# Substitutions in a minibinder against a CAP domain-containing protein

The target was a CAP domain-containing protein from a Microthrixaceae bacterium, and the sequence used may represent a single domain. Its site comprised a β-strand with an available edge, a nearby helix and the surrounding loops. All structures and binding outcomes described here were predicted by computation, and none was measured.

Target sequence: MKTRAKTLLLVPVLAFLLAGCEGGEFARSIQLTNQYREAHGVHVVLNNATLQAKAQNWAEVLAAEGRLVHSNLAEGAGGGWHALGENLAMASSIDEAQQLFVNSPSHRRTLVSSRYNQVGVGVATRGGRYYVVQVFGG

Starting 74-residue minibinder: MKKYPKLHIYEASPLINVIVEDEDGNQFQFIITEEDLENPEVAKIYEKIRDGIDTDLAIELLKEFVKPEPYKFQ

In the starting model, the binder's first strand paired with target residues His82 to Glu86 through the backbones of Ile9 and Glu11. Binder Ser13, in the following loop, reached target His70, Ser106 and His107, while binder Ile16 and Tyr46 lay against target Arg109. Each candidate was made from the running best and compared with it. Substitutions always refer to the binder.

## The first strand and its loop

Pro14→Glu, in the loop, was expected to reduce affinity. The proline had only grazed target Ser106, and the variant could not be placed reliably on the target. Proline restricts the backbone, so its removal may have loosened the loop. The starting design remained the running best.

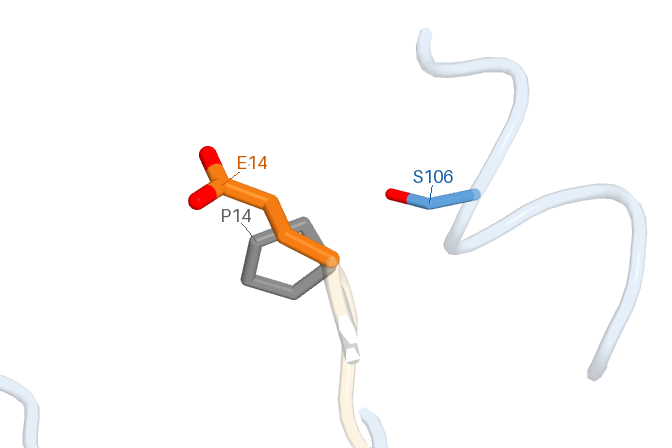
Pro14→Glu near target Ser106, with the old side chain in gray, the new one in orange and target residues in blue. These views use one predicted model apiece and draw its polar contacts as dashes; the description keeps to bonds found in a majority of the models.

Ala12→Asn, at the end of the first strand, was also expected to reduce affinity. The alanine's methyl group had rested on target His70. Asparagine is larger and more polar, but no dependable complex emerged to show how it fitted, and it was not kept.

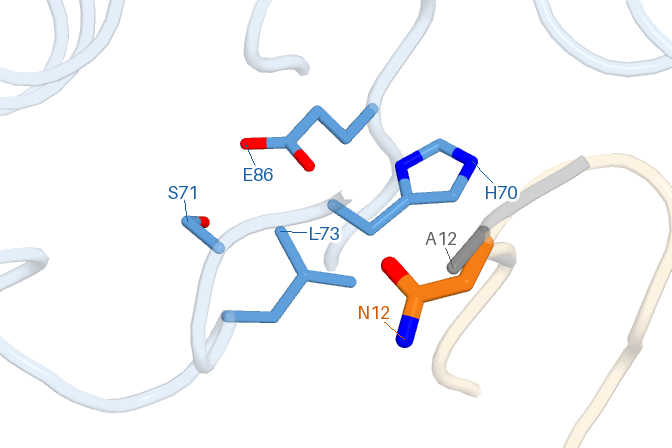
Ala12→Asn with target His70, Ser71, Leu73 and Glu86.

Ile9→Thr, within the strand, was expected to reduce affinity sharply. Isoleucine had formed backbone hydrogen bonds with target His82 and Leu84 and packed against target Arg115. Threonine keeps the β-branch but offers less nonpolar surface. The binding mode became uncertain, leaving the cause unresolved.

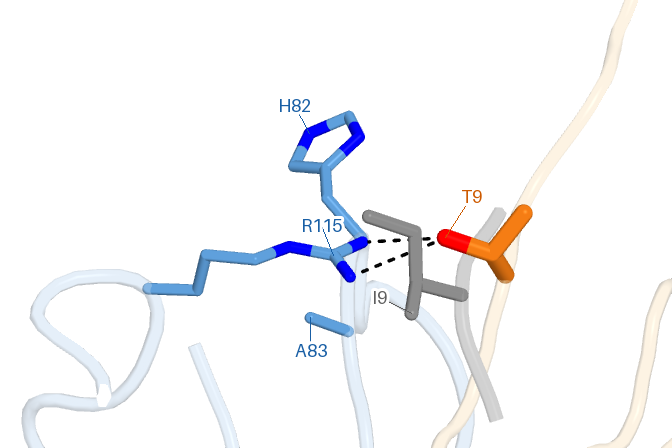
Ile9→Thr with target His82, Ala83 and Arg115.

For the loop substitution Ser13→Thr, a large reduction in affinity was predicted. Serine had hydrogen-bonded to target His70 and Ser106 while sitting against target His107. Threonine retains the hydroxyl, so its extra methyl group may have crowded this position, although no reliable arrangement was obtained.

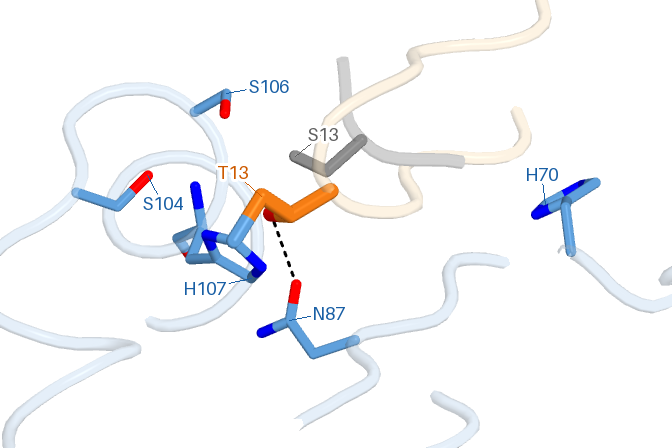
Ser13→Thr with target His70, Asn87, Ser104, Ser106 and His107.

A candidate combining Ile9→Met and Glu11→Phe in the strand with Gly52→Glu in a distant loop was expected to reduce affinity greatly. Glu11 had hydrogen-bonded to target Thr110 and Tyr116, which a phenylalanine side chain cannot do. Ile9 had packed on target Arg115, and Gly52 had only brushed it. The complex was poorly defined, and no single substitution could be blamed.

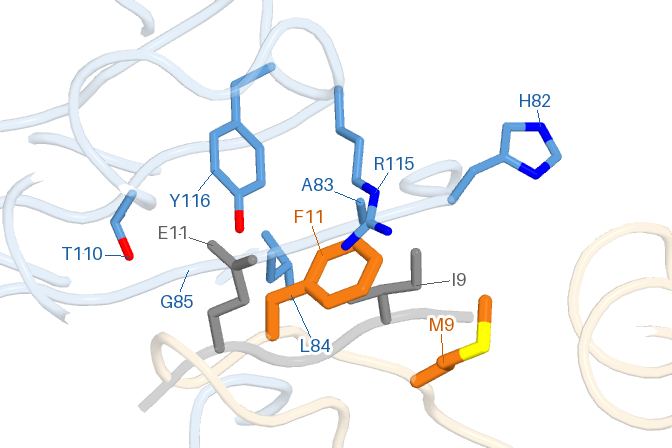
Glu11→Phe and Ile9→Met with target His82 to Gly85, Thr110, Arg115 and Tyr116.

## The first helix and the strand pairing

Leu37→Met, in the binder's first helix, was expected to enhance affinity. Leucine had scarcely reached target Arg109, whereas methionine packed against it. The longer, flexible side chain probably suited the nonpolar stretch of the arginine. This candidate became the running best.

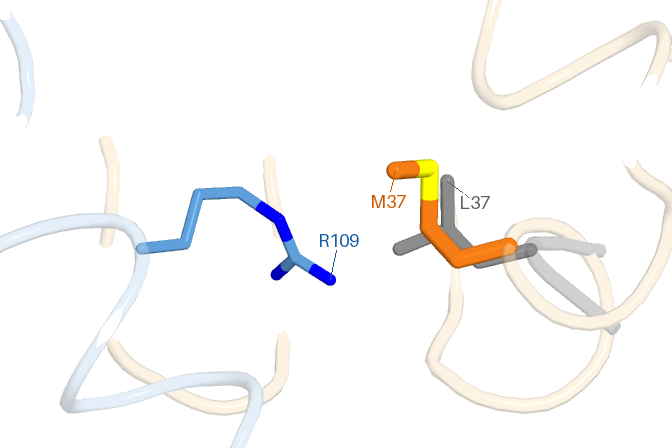
Leu37→Met beside target Arg109.

Ile9→Thr, now alongside Met37, was expected to reduce affinity markedly. Isoleucine had still paired with the target strand and leaned on target Arg115, whereas the threonine variant found no convincing placement.

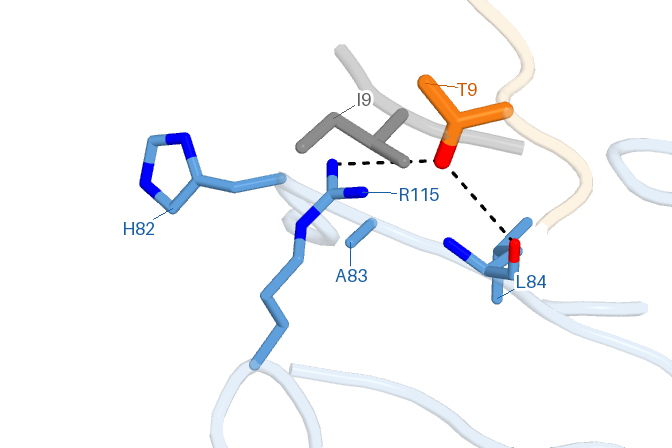
Ile9→Thr with target His82, Ala83, Leu84 and Arg115.

Together, Tyr10→Ile and Ser13→Ile were expected to reduce affinity substantially. Tyr10 had covered target Leu84, and Ser13 had hydrogen-bonded to target His70, Ser106 and His107. Isoleucine removed the aromatic ring at one position and the small polar side chain at the other. Either loss could have mattered, and the modelled complex was too uncertain to interpret.

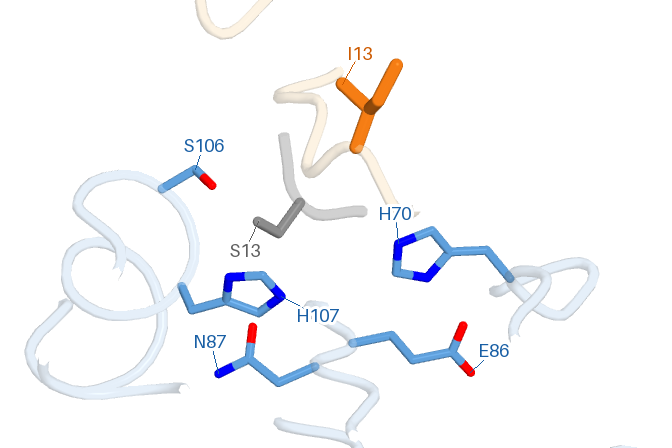
Ser13→Ile, laid onto the earlier design's pose, with target His70, Glu86, Asn87, Ser106 and His107.

## The second helix

Arg50→Gln, in the second helix, was expected to enhance affinity. Arginine had packed on target Ser113 and made a backbone hydrogen bond to target Arg115. Glutamine kept these contacts, added a hydrogen bond to Ser113 and packed on target Arg109. Removing a positive charge near the target's arginines may also have eased repulsion. Gln50 joined Met37 in the running best.

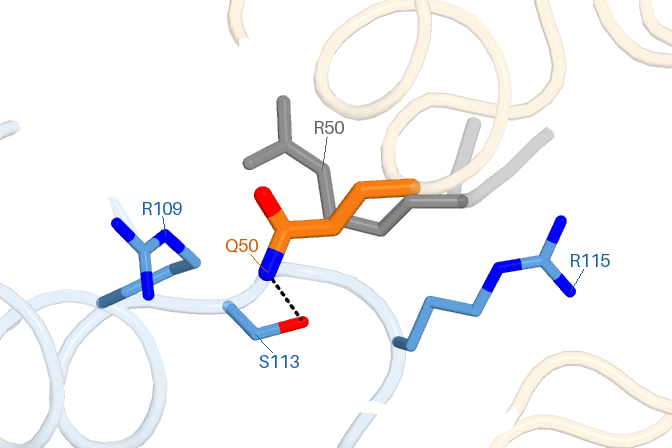
Arg50→Gln with target Arg109, Ser113 and Arg115.

## Along the paired strand and loop

On this background, Pro14→Glu was expected to reduce affinity strongly. Like proline, glutamate made only marginal contact with target Ser106, but the neighboring binder Ser13 shifted. It lost its hydrogen bond and packing with Ser106, and traded its backbone hydrogen bond to target His70 for side-chain contacts. The cost may therefore have arisen indirectly, through the loop.

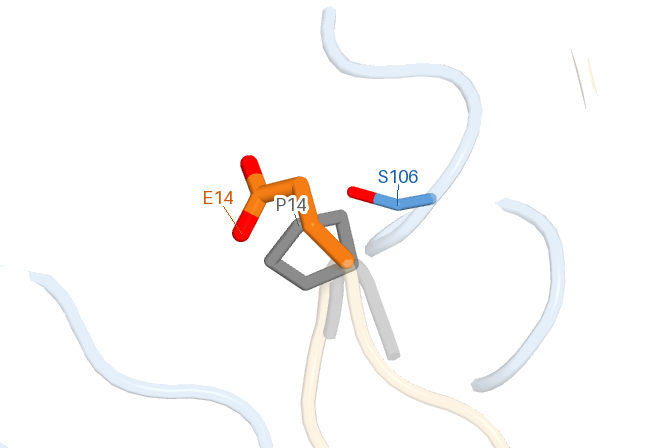
Pro14→Glu near target Ser106.

Ala12→Asn alone was expected to reduce affinity here. Asparagine kept the packing on target His70 and extended it to target Leu73, which binder Tyr10 now also touched. These added contacts did not explain the decline, and the substitution was set aside.

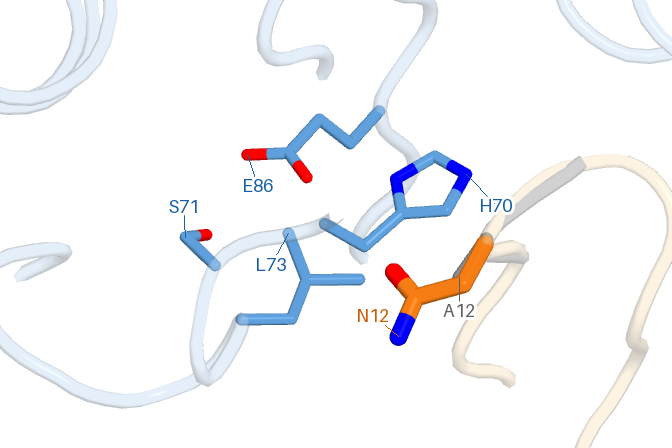
Ala12→Asn with target His70, Ser71, Leu73 and Glu86.

His8→Leu, early in the strand, was expected to reduce affinity considerably. Histidine had hydrogen-bonded to the backbone of target Trp81. Leucine packed on target His82 instead, and binder Tyr10 gained contact with target Leu73. In this setting, the packing apparently did not compensate for the lost bond.

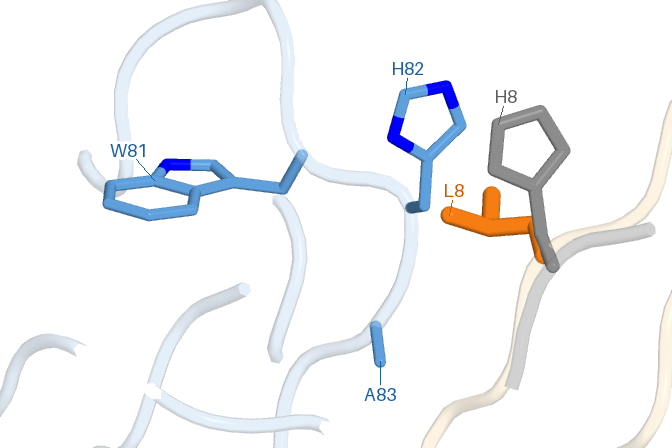
His8→Leu with target Trp81, His82 and Ala83.

Introduced alongside Met37 and Gln50, Ile9→Thr was expected to reduce affinity steeply. The running best retained its strand pairing and its contact with target Arg115, but no trustworthy complex was obtained with threonine.

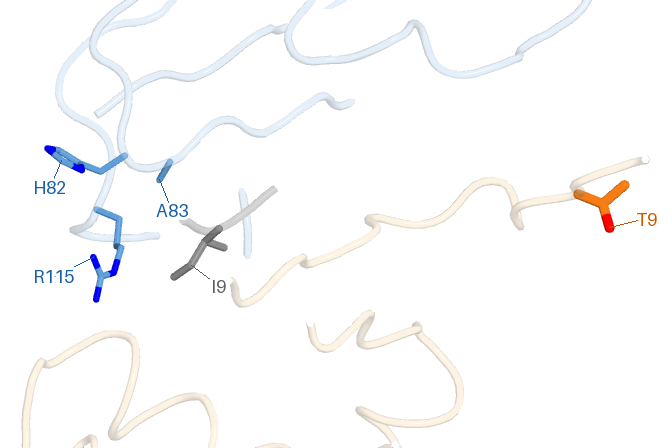
Ile9→Thr, laid onto the earlier design's pose, with target His82, Ala83 and Arg115.

Combining His8→Leu, Ile9→Thr and Ala12→Asn was expected to reduce affinity by a wide margin. The original residues had engaged target Trp81, the target strand and target His70, respectively. The variant's position was unresolved, so their contributions could not be separated. The running best was unchanged.

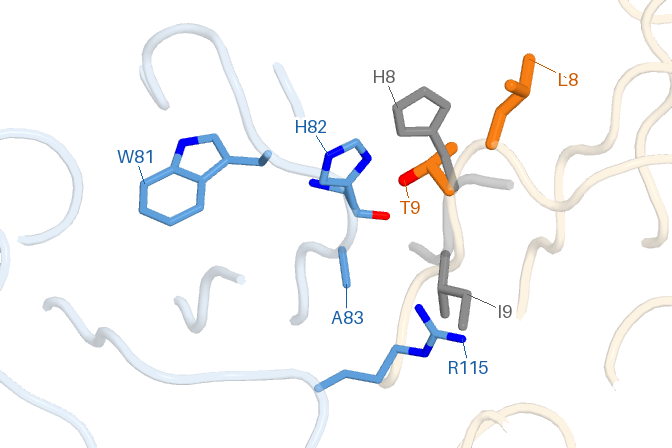
Ile9→Thr and His8→Leu, laid onto the earlier design's pose, with target Trp81, His82, Ala83 and Arg115.

Paired, Ala12→Asn and Pro14→Glu were expected to enhance affinity, although each alone had been unfavorable on the same background. Asn12 kept the packing on target His70, and Glu14 now packed there too. Binder Ser13 gained a hydrogen bond to His70 while losing side-chain contacts with target Ser106. Binder Glu11 exchanged its hydrogen bond to target Thr110 for packing and formed a salt bridge with target Arg109. The pair seemed to settle the loop around His70 cooperatively, and both substitutions entered the running best.

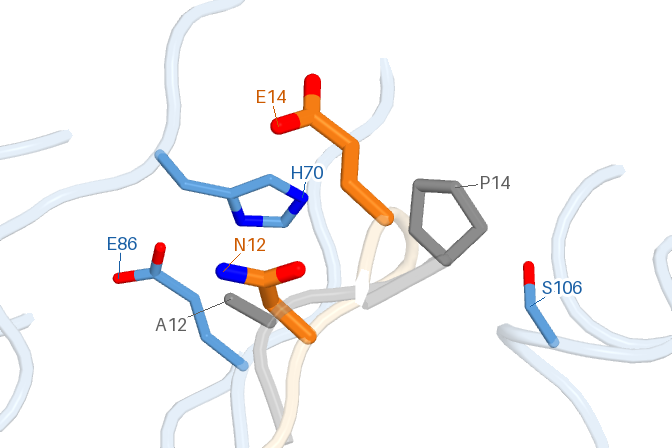
Ala12→Asn and Pro14→Glu with target His70, Glu86 and Ser106.

The strand substitutions Leu7→Asn and Tyr10→Leu were together expected to reduce affinity severely. Leu7 had lightly touched target His82 and Arg115, and Tyr10 had packed on target Leu84. Both replacements shrank the surface available for packing, a possible cause, but the variant could not be positioned with any certainty.

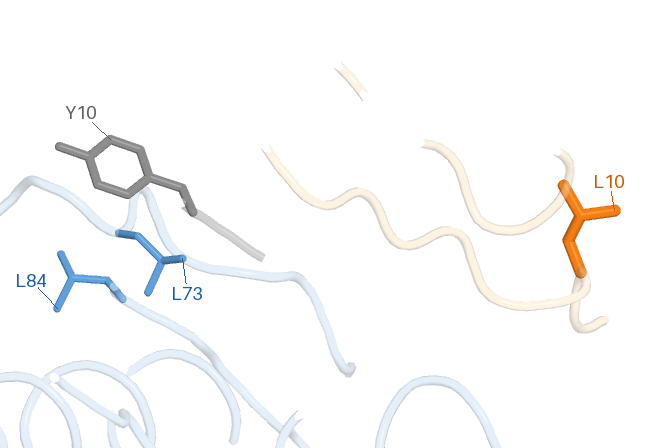
Tyr10→Leu, laid onto the earlier design's pose, with target Leu73 and Leu84.

## The first strand with the binder's helices

A candidate carrying His8→Leu, Ile9→Thr and, in the third helix, Leu61→Lys was expected to enhance affinity. Leu8 gave up the hydrogen bond to target Trp81 but kept the packing on target His82. Thr9 preserved the strand pairing and the packing on target Arg115, and its hydroxyl added a hydrogen bond to that arginine. Position 61 had no persistent target contact before or after. Binder Glu11 gained packing on target Tyr116, while binder Gln50 exchanged its contacts with target Ser113 and Arg115 for a backbone hydrogen bond to target Ser114.

The earlier results for Leu8 and Thr9 suggested that their effect depended on context, perhaps the altered loop or Lys61. No substitution could be credited alone, and all three were carried into the running best.

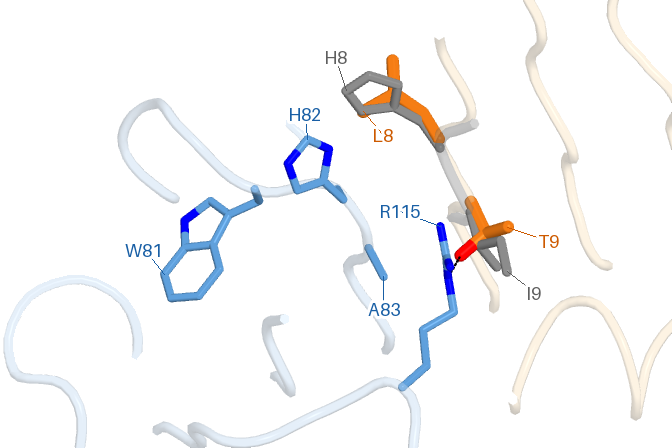
Ile9→Thr and His8→Leu with target Trp81, His82, Ala83 and Arg115.

Tyr10→Leu, with Ile49→Tyr and Asp51→Glu in the second helix, was expected to reduce affinity heavily. Tyr10 had spanned target Ala74 and Leu84, Ile49 had skimmed target Arg115, and Asp51 had hydrogen-bonded to target Ser114. A smaller residue at 10, a bulkier one at 49 or a longer one at 51 could each have disturbed the fit. No credible complex emerged, and the candidate was dropped.

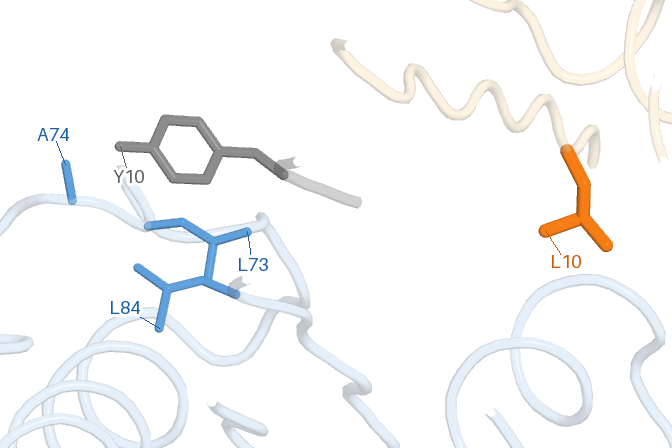
Tyr10→Leu, laid onto the earlier design's pose, with target Leu73, Ala74 and Leu84.

## The resulting interface

The overall best design carried His8→Leu, Ile9→Thr, Ala12→Asn, Pro14→Glu, Leu37→Met, Arg50→Gln and Leu61→Lys. Its interface was confidently modelled, and it was expected to bind far more strongly than the starting design.

Final sequence: MKKYPKLLTYENSELINVIVEDEDGNQFQFIITEEDMENPEVAKIYEKIQDGIDTDLAIEKLKEFVKPEPYKFQ

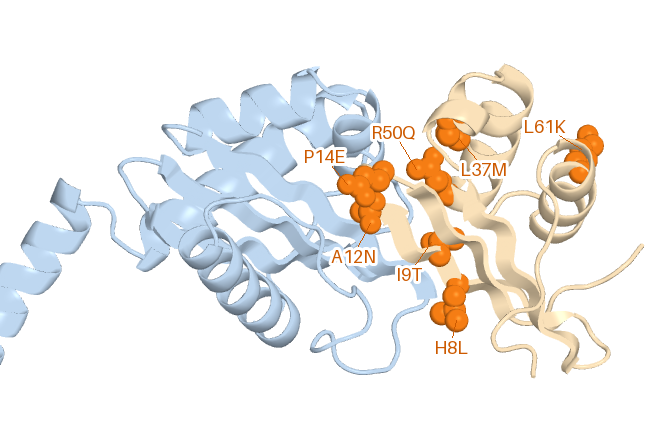
The whole final complex, with the target in pale blue, the binder in pale orange and side chains that differ from the start as orange spheres.

The predictions favored a binder strand whose positions 9 and 11 paired with the backbone of target His82, Leu84 and Glu86. Its side chains included Tyr10 over target Ala74 and Leu84, and Glu11 reaching target Arg109 and Tyr116. A small, polar Ser13 suited the space by target His70, Ser106 and His107. Target Arg109 was met by nonpolar packing from binder Ile16, Met37 and Tyr46 and by salt bridges from binder Glu11 and Glu34. Near target Ser114, neutral Gln50 was preferred to arginine, with binder Asp51 supplying a further hydrogen bond.

The predictions argued against enlarging Ser13 and against replacing Tyr10 or Glu11, although the latter two were changed only in combinations. Asn12 and Glu14 were favored as a pair, and Leu8 and Thr9 only alongside that pair and Lys61. Introducing any of those four strand and loop residues on its own was disfavored.